Target, rubrerythrin from the Terrabacteria group: MSTARNSVDKKLLEILEEAIEREQLSQQRYALGASLAIDPEVKEMFLRLVEDEMNHERILRGRLVALKERQGS

Starting antibody Fv, numbered sequentially along each chain: VH: EVQLQESGPSLVKPSQTLSLTCSVTGDSSSWYKWNWIRKFPGNKLEYMGYILDLGLTAYNPSLESRISITRDTSKNQYYLQLNSVTTEDTATYFCARSDLRTNFFYWGQGTTLTVSS VL: QAVVTQESALTTSPGETVTLTCRSSTGAVTTSNNANWVQEKPDHLFTGLIGGTSNRMPGVPARFSGSLIGDKAALTITGAQTEDEAIYFCALKISVLWVFGGGTKLTVL

Computed backbone of the complex, before any changes:
């Protein structure tokens, strides 16, 4: 039981870490889009997308921390 | 607990650039926006804009031609520049941290800046 | 530009319940506007009270509550106290920026 759970948890950690990296890359691309945009509506769209991806990263990192703490106990 | 302190000159002449520093101590993370807000004589508040630690800014359209917000995250400092000031820019200037999740605002102490000949 | 409107002044007495309101020119205030309430006391002492419409900031007395009432955001002080005499500003998030109301001067007599 404990060994099988640890193996599943290791895979979940990898998935979470990959998801966090994707969220960070999306933030950088949307921030670039906001910086390049001349049309105020397009700029606003990218600013909102950056906020959304920051919230996604925050949530994912919270779950990553929780999973790591479970493994250390 | 986060503490924010504004600093800079108290007097600037018309047509010059005002420059203010926000120094932050305590909790500092990437889940915050760093806002500038000013209070005019007569108790009117104006939201000026924000910067994220990644460097992205957003500005009040009424100020966009004159405002610049920058940061140095290694020093936990955030900077406001406002170009071509007039006496109408006389105000008390605040920096404030807003939490992305809760939208809680933690206000600095404010610094009064007068634009006068 | 959106305009956010508050009562200019309200008077209450210790122990009474008073409600301050916050209206937007762009339409009904919803949770997506993340209504924020801040208290100003003398010498530019700004203290956040409410964020995200109804979430009380840490350390804020329980007599302060935020809500939506009809088309407006509202700050209710249940059992007002003399130290609550202050100016109260609301702010609404409109798109990615904030718009402040004109502030309500609350007098507690």
């Amino acid at each position: 039981m404990s060994t099988a759970r640890n193996s599943v948890d290791k895979k979940l950690l990898e998935i979470l870490e990959e998801a966090i990296e994707r969220e960070q890359l999306s933030q950088q691309r949307y921030a670039l889009g906001a910086s390049l945009a001349i049309d105020p509506e397009v700029k606003e769209m990218f600013l909102r997308l950056v906020e959304d991806e920051m919230n996604h990263e925050r949530i994912l990192r919270g779950r990553l921390v929780a999973l790591k703490e479970r493994q250390g106990s | 607990e986060v503490q924010l302190q504004e600093s800079g000159p108290s007097l600037v002449k018309p047509s010059q650039t005002l420059s203010l520093t926000c120094s932050v101590t305590g909790d500092s993370s990437s889940w915050y926006k760093w806002n500038w807000i000013r209070k005019f004589p007569g108790n009117k508040l104006e939201y000026m804009g924000y910067i994220l630690d990644l460097g992205l800014t957003a500005y009040n359209p009424s100020l966009e031609s004159r405002i610049s917000i920058t940061r140095d995250t290694s020093k936990n400092q955030y900077y406001l520049q406002l170009n071509s000031v007039t006496t109408e820019d006389t105000a008390t200037y605040f920096c404030a941290r807003s939490d992305l999740r809760t939208n809680f605002f933690y206000w600095g102490q404010g610094t009064t800046l007068t634009v006068s000949s | 530009q959106a305009v956010v409107t508050q009562e200019s002044a309200l008077t209450t007495s210790p122990g009474e319940t008073v409600t301050l309101t916050c209206r937007s020119s762009t339409g009904a205030v919803t949770t997506s506007n993340n209504a924020n309430w801040v208290q100003e006391k003398p010498d530019h002492l700004f203290t956040g009270l409410i964020g995200g419409t109804s979430n009380r900031m840490p350390g804020v007395p329980a007599r302060f509550s935020g809500s939506l009432i009809g088309d407006k955001a509202a700050l209710t002080i249940t059992g007002a106290q003399t130290e609550d005499e202050a100016i109260y500003f609301c702010a609404l998030k409109i798109s990615v920026l904030w718009v402040f109301g004109g502030g309500t001067k609350l007098t507690v007599l």

All structures and outcomes here are computed predictions, and none has been tested by experiment.

## Trial 1

Heavy-chain L52A, L54F, L56F and R101F together are predicted to weaken binding greatly. In the template, the starting design, heavy-chain Leu52 touches target Met54, Leu54 grazes target Gln27 and Ala31, and Leu56 lies against target Ala31, Leu47 and Val50. Heavy-chain Arg101 sits beside the like-charged target Arg58. The variant has no reliable pose, perhaps because reshaping three CDR-H2 leucines spoils their fit.

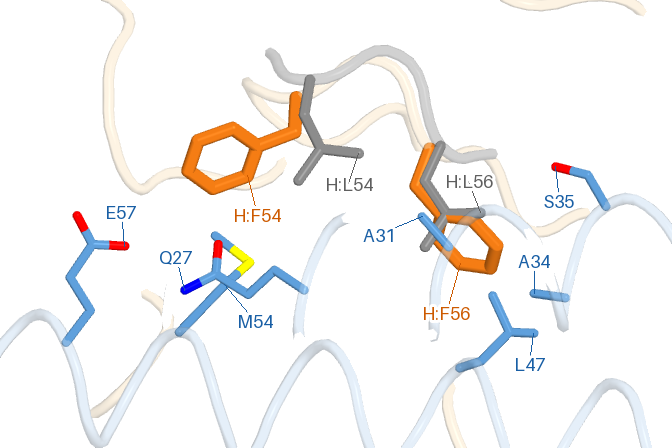
Heavy-chain L56F and L54F, overlaid on the template pose near target Gln27, Ala31 and Leu47, with old side chains gray, new ones orange and target residues blue. Only one of the repeated predictions is pictured each time, with dashes for its possible hydrogen bonds; the description keeps to bonds found in a majority of the models.

## Trial 2

With heavy-chain W31E and Y50W and light-chain S95F and V96Y, the binder is expected to bind worse. Heavy-chain Glu31 forms a salt bridge with target Arg58 but gives up the tryptophan's contacts with target Met54, Glu57 and Arg61. Heavy-chain Trp50 presses more closely on target Leu47. Light-chain Phe95 loses the hydrogen bond to target Glu44, and Tyr96 leaves target Arg48 for Pro40, Lys43 and Glu44, keeping Leu47. The new contacts apparently cannot repay the losses.

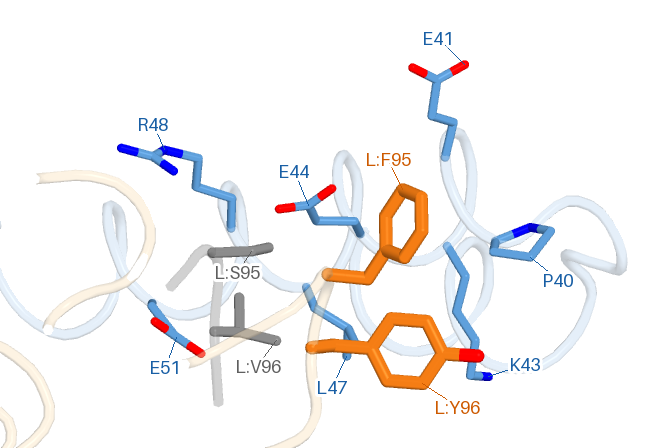
Light-chain V96Y and S95F with target Pro40, Glu44, Leu47 and Arg48.

## Trial 3

For light-chain S95A, the prediction is no real difference. Alanine loses serine's hydrogen bond to target Glu44 but still touches that residue, and its backbone bonds to target Arg48. The hydroxyl seems dispensable, and the template stays.

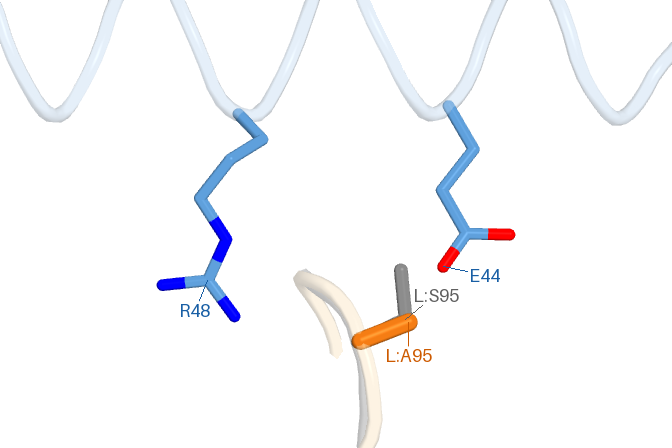
Light-chain S95A with target Glu44 and Arg48.

## Trial 4

Light-chain S95E is modelled as destabilizing for binding. It replaces the hydrogen bond to target Glu44 with a nearby negative charge. Since alanine is tolerated, repulsion is a likelier cause than the missing hydroxyl.

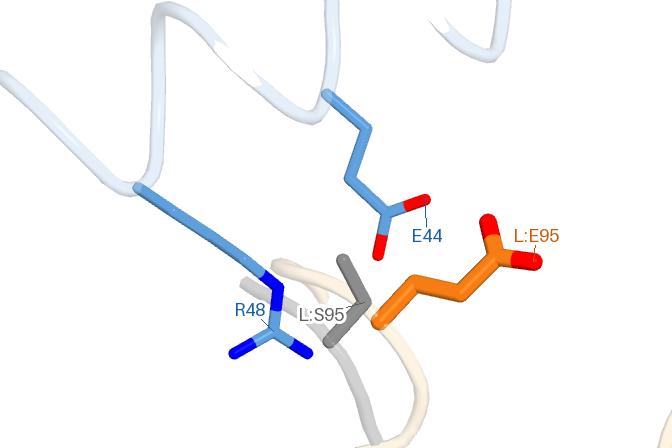
Light-chain S95E with target Glu44 and Arg48.

## Trial 5

Heavy-chain K33Y, L100W and R101D with light-chain V96Y sharply weaken predicted binding. No dependable pose emerges. The set removes the salt bridge from heavy-chain Lys33 to target Glu51. It also enlarges heavy-chain Leu100, which touches target Glu51, Met54 and Asn55, and light-chain Val96, which touches target Leu47 and Arg48. Lost charge pairing and crowding could both contribute.

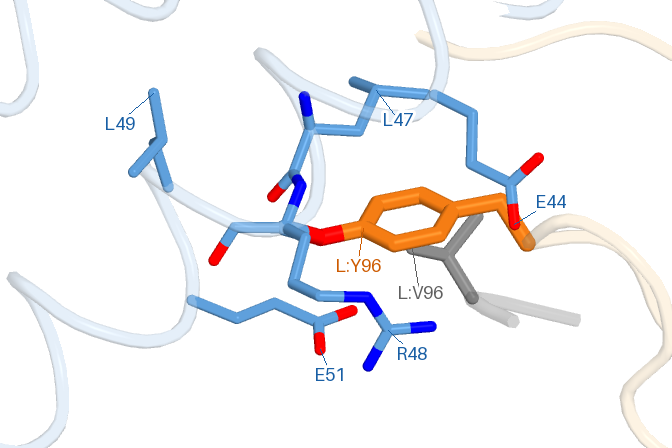
Light-chain V96Y with target Glu44, Leu47, Arg48 and Glu51.

## Trial 6

Given heavy-chain L52I, L100M and R101E and light-chain L97R, the binder is expected to bind better. Heavy-chain Glu101 turns the repulsion with target Arg58 into a salt bridge, and light-chain Arg97 pairs with target Glu44, where leucine made no steady contact. Heavy-chain Ile52 and Met100 both keep hold of target Met54, while Leu54 settles against target Gln27 and Gln28. Charge matching is a plausible explanation, though no mutation is isolated. This variant becomes the template.

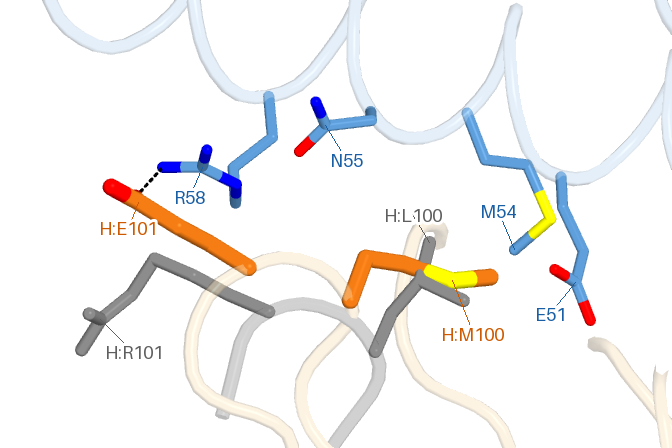
Heavy-chain L100M and R101E with target Met54, Asn55 and Arg58.

## Trial 7

For heavy-chain W31L, Y50K, A58W and E101H, the computed call is much worse. The binder cannot be placed with confidence. The mutations remove a broad ring from target Met54, Arg58 and Arg61, take away the acid paired with target Arg58, and put charge and bulk near hydrophobic target Leu47. Any of these might be responsible.

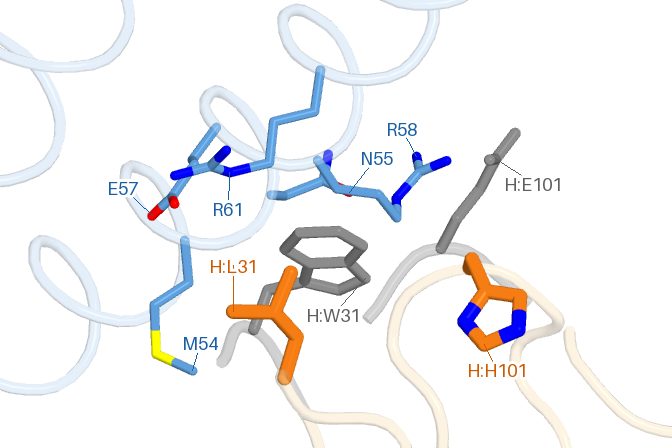
Heavy-chain W31L and E101H with target Met54, Arg58 and Arg61.

## Trial 8

Heavy-chain S30N, L54T and L56I with light-chain V96Q are predicted to be strongly destabilizing. The pose becomes uncertain. Heavy-chain Leu54, against target Gln27 and Gln28, and light-chain Val96, against target Leu47, Arg48 and Glu51, both turn polar, which may cost hydrophobic contact.

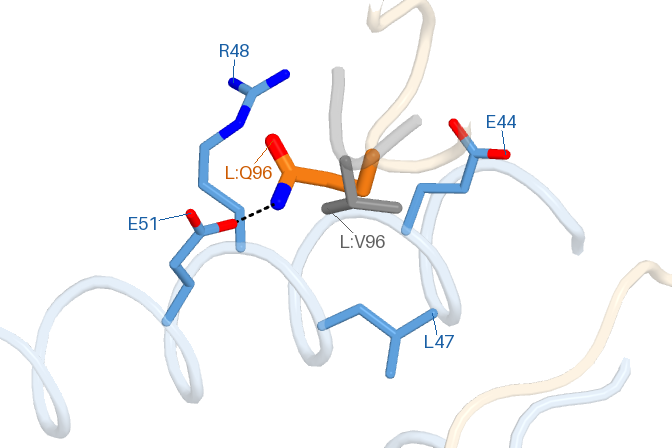
Light-chain V96Q with target Leu47, Arg48 and Glu51.

## Trial 9

Heavy-chain S30T, W31F, L56V and N103G strengthen predicted binding. On the heavy chain, Phe31 keeps a ring against target Arg58 and Arg61, trading target Met54 for Glu57. Val56 retains only target Ala31, Thr30 brushes target Met54, and position 103 makes no steady contact before or after. These contacts do not explain the gain. All four mutations enter the template.

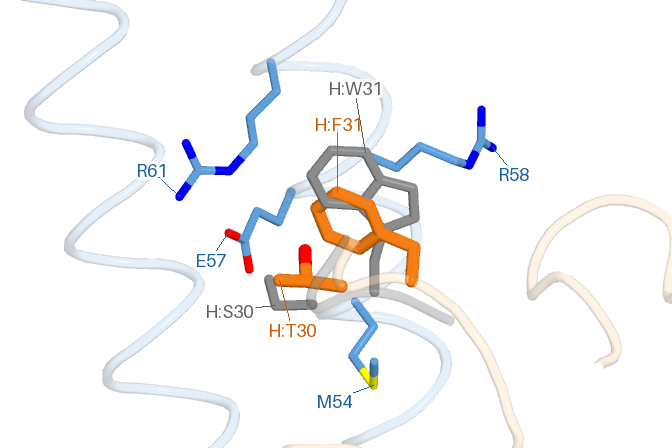
Heavy-chain W31F and S30T with target Met54, Glu57, Arg58 and Arg61.

## Trial 10

With heavy-chain F31Y, I52L and E101R and light-chain R97L in place, the binder is expected to bind worse. Heavy-chain Tyr31 adds hydrogen bonds to target Glu57 and Arg61, and Leu52 still meets target Met54. However, the salt bridges to target Arg58 and Glu44 both disappear, supporting the idea that at least one mattered in trial 6.

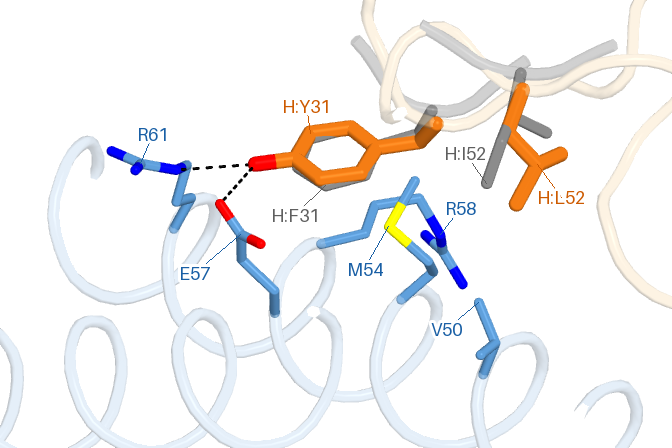
Heavy-chain F31Y and I52L with target Met54, Glu57 and Arg61.

## Trial 11

For light-chain S32D, the computed call is about the same. Neither side chain at this CDR-L1 position touches the target steadily, so the charge probably has little to act on. The template is unchanged.

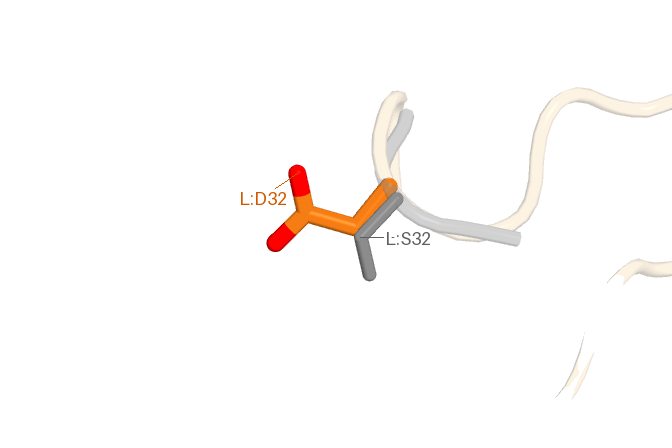
Light-chain S32D, with no target residue close enough to draw.

## Trial 12

Heavy-chain M100W and E101S with light-chain K93F and S95T are modelled as severely destabilizing. The pose shifts. Heavy-chain Trp100 moves from target Met54 to Arg48, light-chain Phe93 meets target Glu44, and light-chain Thr95 meets target Glu41. The salt bridges from heavy-chain 101 to target Arg58 and light-chain 93 to target Glu51 are gone, and they may have helped hold the binder in register.

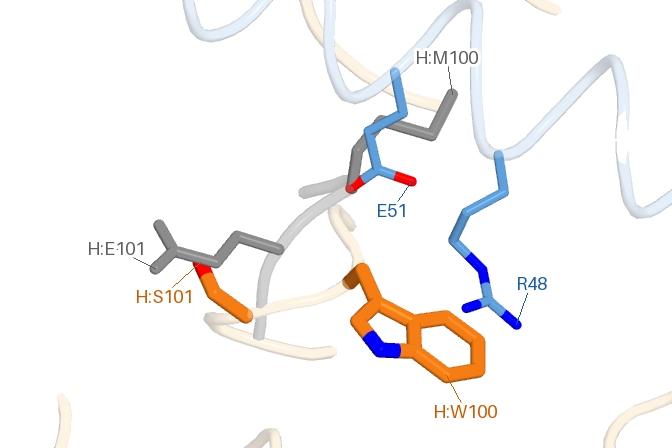
Heavy-chain M100W and E101S near target Arg48 and Glu51, with the template overlaid on the new pose.

## Trial 13

Heavy-chain S98E is predicted to strengthen binding. This CDR-H3 position makes no steady target contact with either side chain. Elsewhere, heavy-chain Phe31 gains target Met54 and light-chain Val96 gains target Glu51, while heavy-chain Glu101 loses its salt bridge to target Arg58. The effect seems indirect, perhaps through loop shape. The mutation joins the template.

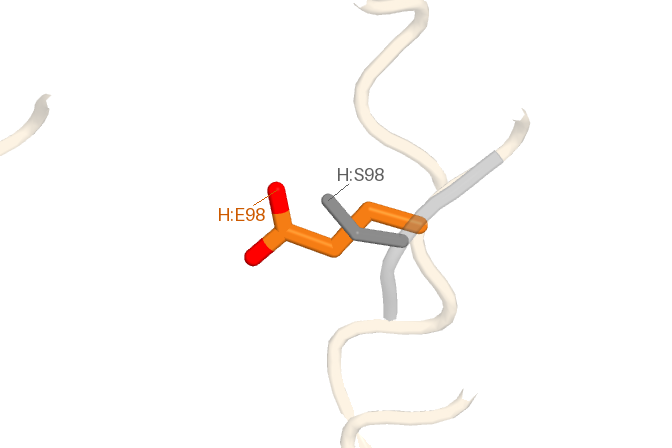
Heavy-chain S98E, with no target residue close enough to draw.

## Trial 14

With heavy-chain M100L, the binder is expected to bind about as well as before. Leucine touches target Glu51 and Met54 just as methionine does, suggesting that either suits the site. Heavy-chain Glu98 comes near the like-charged target Glu51, and light-chain Val96 loses that contact, at no evident cost. The template keeps methionine.

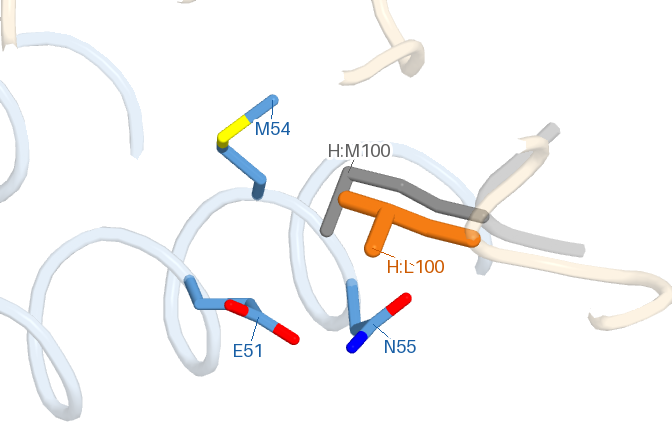
Heavy-chain M100L with target Glu51, Met54 and Asn55.

## Trial 15

For heavy-chain I52D, L54S and A58F with light-chain K93V, the prediction is far worse. No trustworthy pose is found. Polar groups replace the hydrophobic side chains facing target Met54, Gln27 and Gln28, a ring is added near target Leu47, and a lysine paired with target Glu51 is removed. Each is a possible cause.

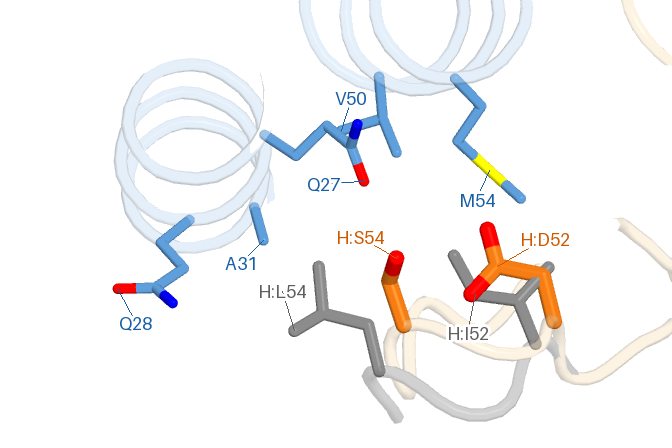
Heavy-chain L54S and I52D, overlaid on the template pose near target Gln27, Gln28 and Met54.

## The final design

The best design comes from trial 13 and has a confidently modelled interface, with predicted binding far better than at the start. It carries heavy-chain S30T, W31F, L52I, L56V, S98E, L100M, R101E and N103G, plus light-chain L97R.

Final sequence: VH: EVQLQESGPSLVKPSQTLSLTCSVTGDSSTFYKWNWIRKFPGNKLEYMGYIIDLGVTAYNPSLESRISITRDTSKNQYYLQLNSVTTEDTATYFCAREDMETGFFYWGQGTTLTVSS VL: QAVVTQESALTTSPGETVTLTCRSSTGAVTTSNNANWVQEKPDHLFTGLIGGTSNRMPGVPARFSGSLIGDKAALTITGAQTEDEAIYFCALKISVRWVFGGGTKLTVL

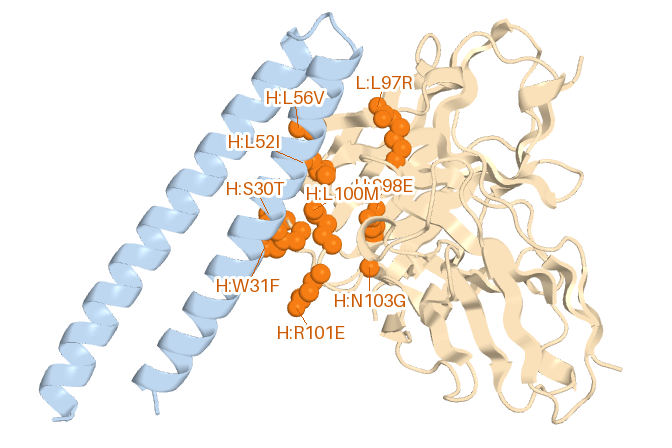
The final complex, with the target pale blue, the binder pale orange and side chains that differ from the start as orange spheres.

The predictions favor matching the charges on this helical surface. Target Glu51 pairs with lysines at heavy-chain 33 and light-chain 93, and target Glu44 with arginine at light-chain 97. Glutamate at heavy-chain 101 suits target Arg58, although the best design keeps that contact without the salt bridge. Light-chain 95 accepts serine or alanine, but an acid there is disfavored.

They also favor an aromatic ring at heavy-chain 31, across target Met54, Glu57, Arg58 and Arg61, and moderate aliphatic side chains elsewhere. These are heavy-chain Ile52 and Met100 or Leu100 at target Met54, heavy-chain Leu54 at target Gln27 and Gln28, heavy-chain Val56 at target Ala31, and light-chain Val96 at target Leu47 and Arg48. Glutamate at heavy-chain 98 helps without a steady contact of its own.

The changes to avoid are losing either lysine, making those aliphatic positions polar, and adding large rings at heavy-chain 58 or 100 or light-chain 96. These cautions come from combined mutations, so each is tentative on its own.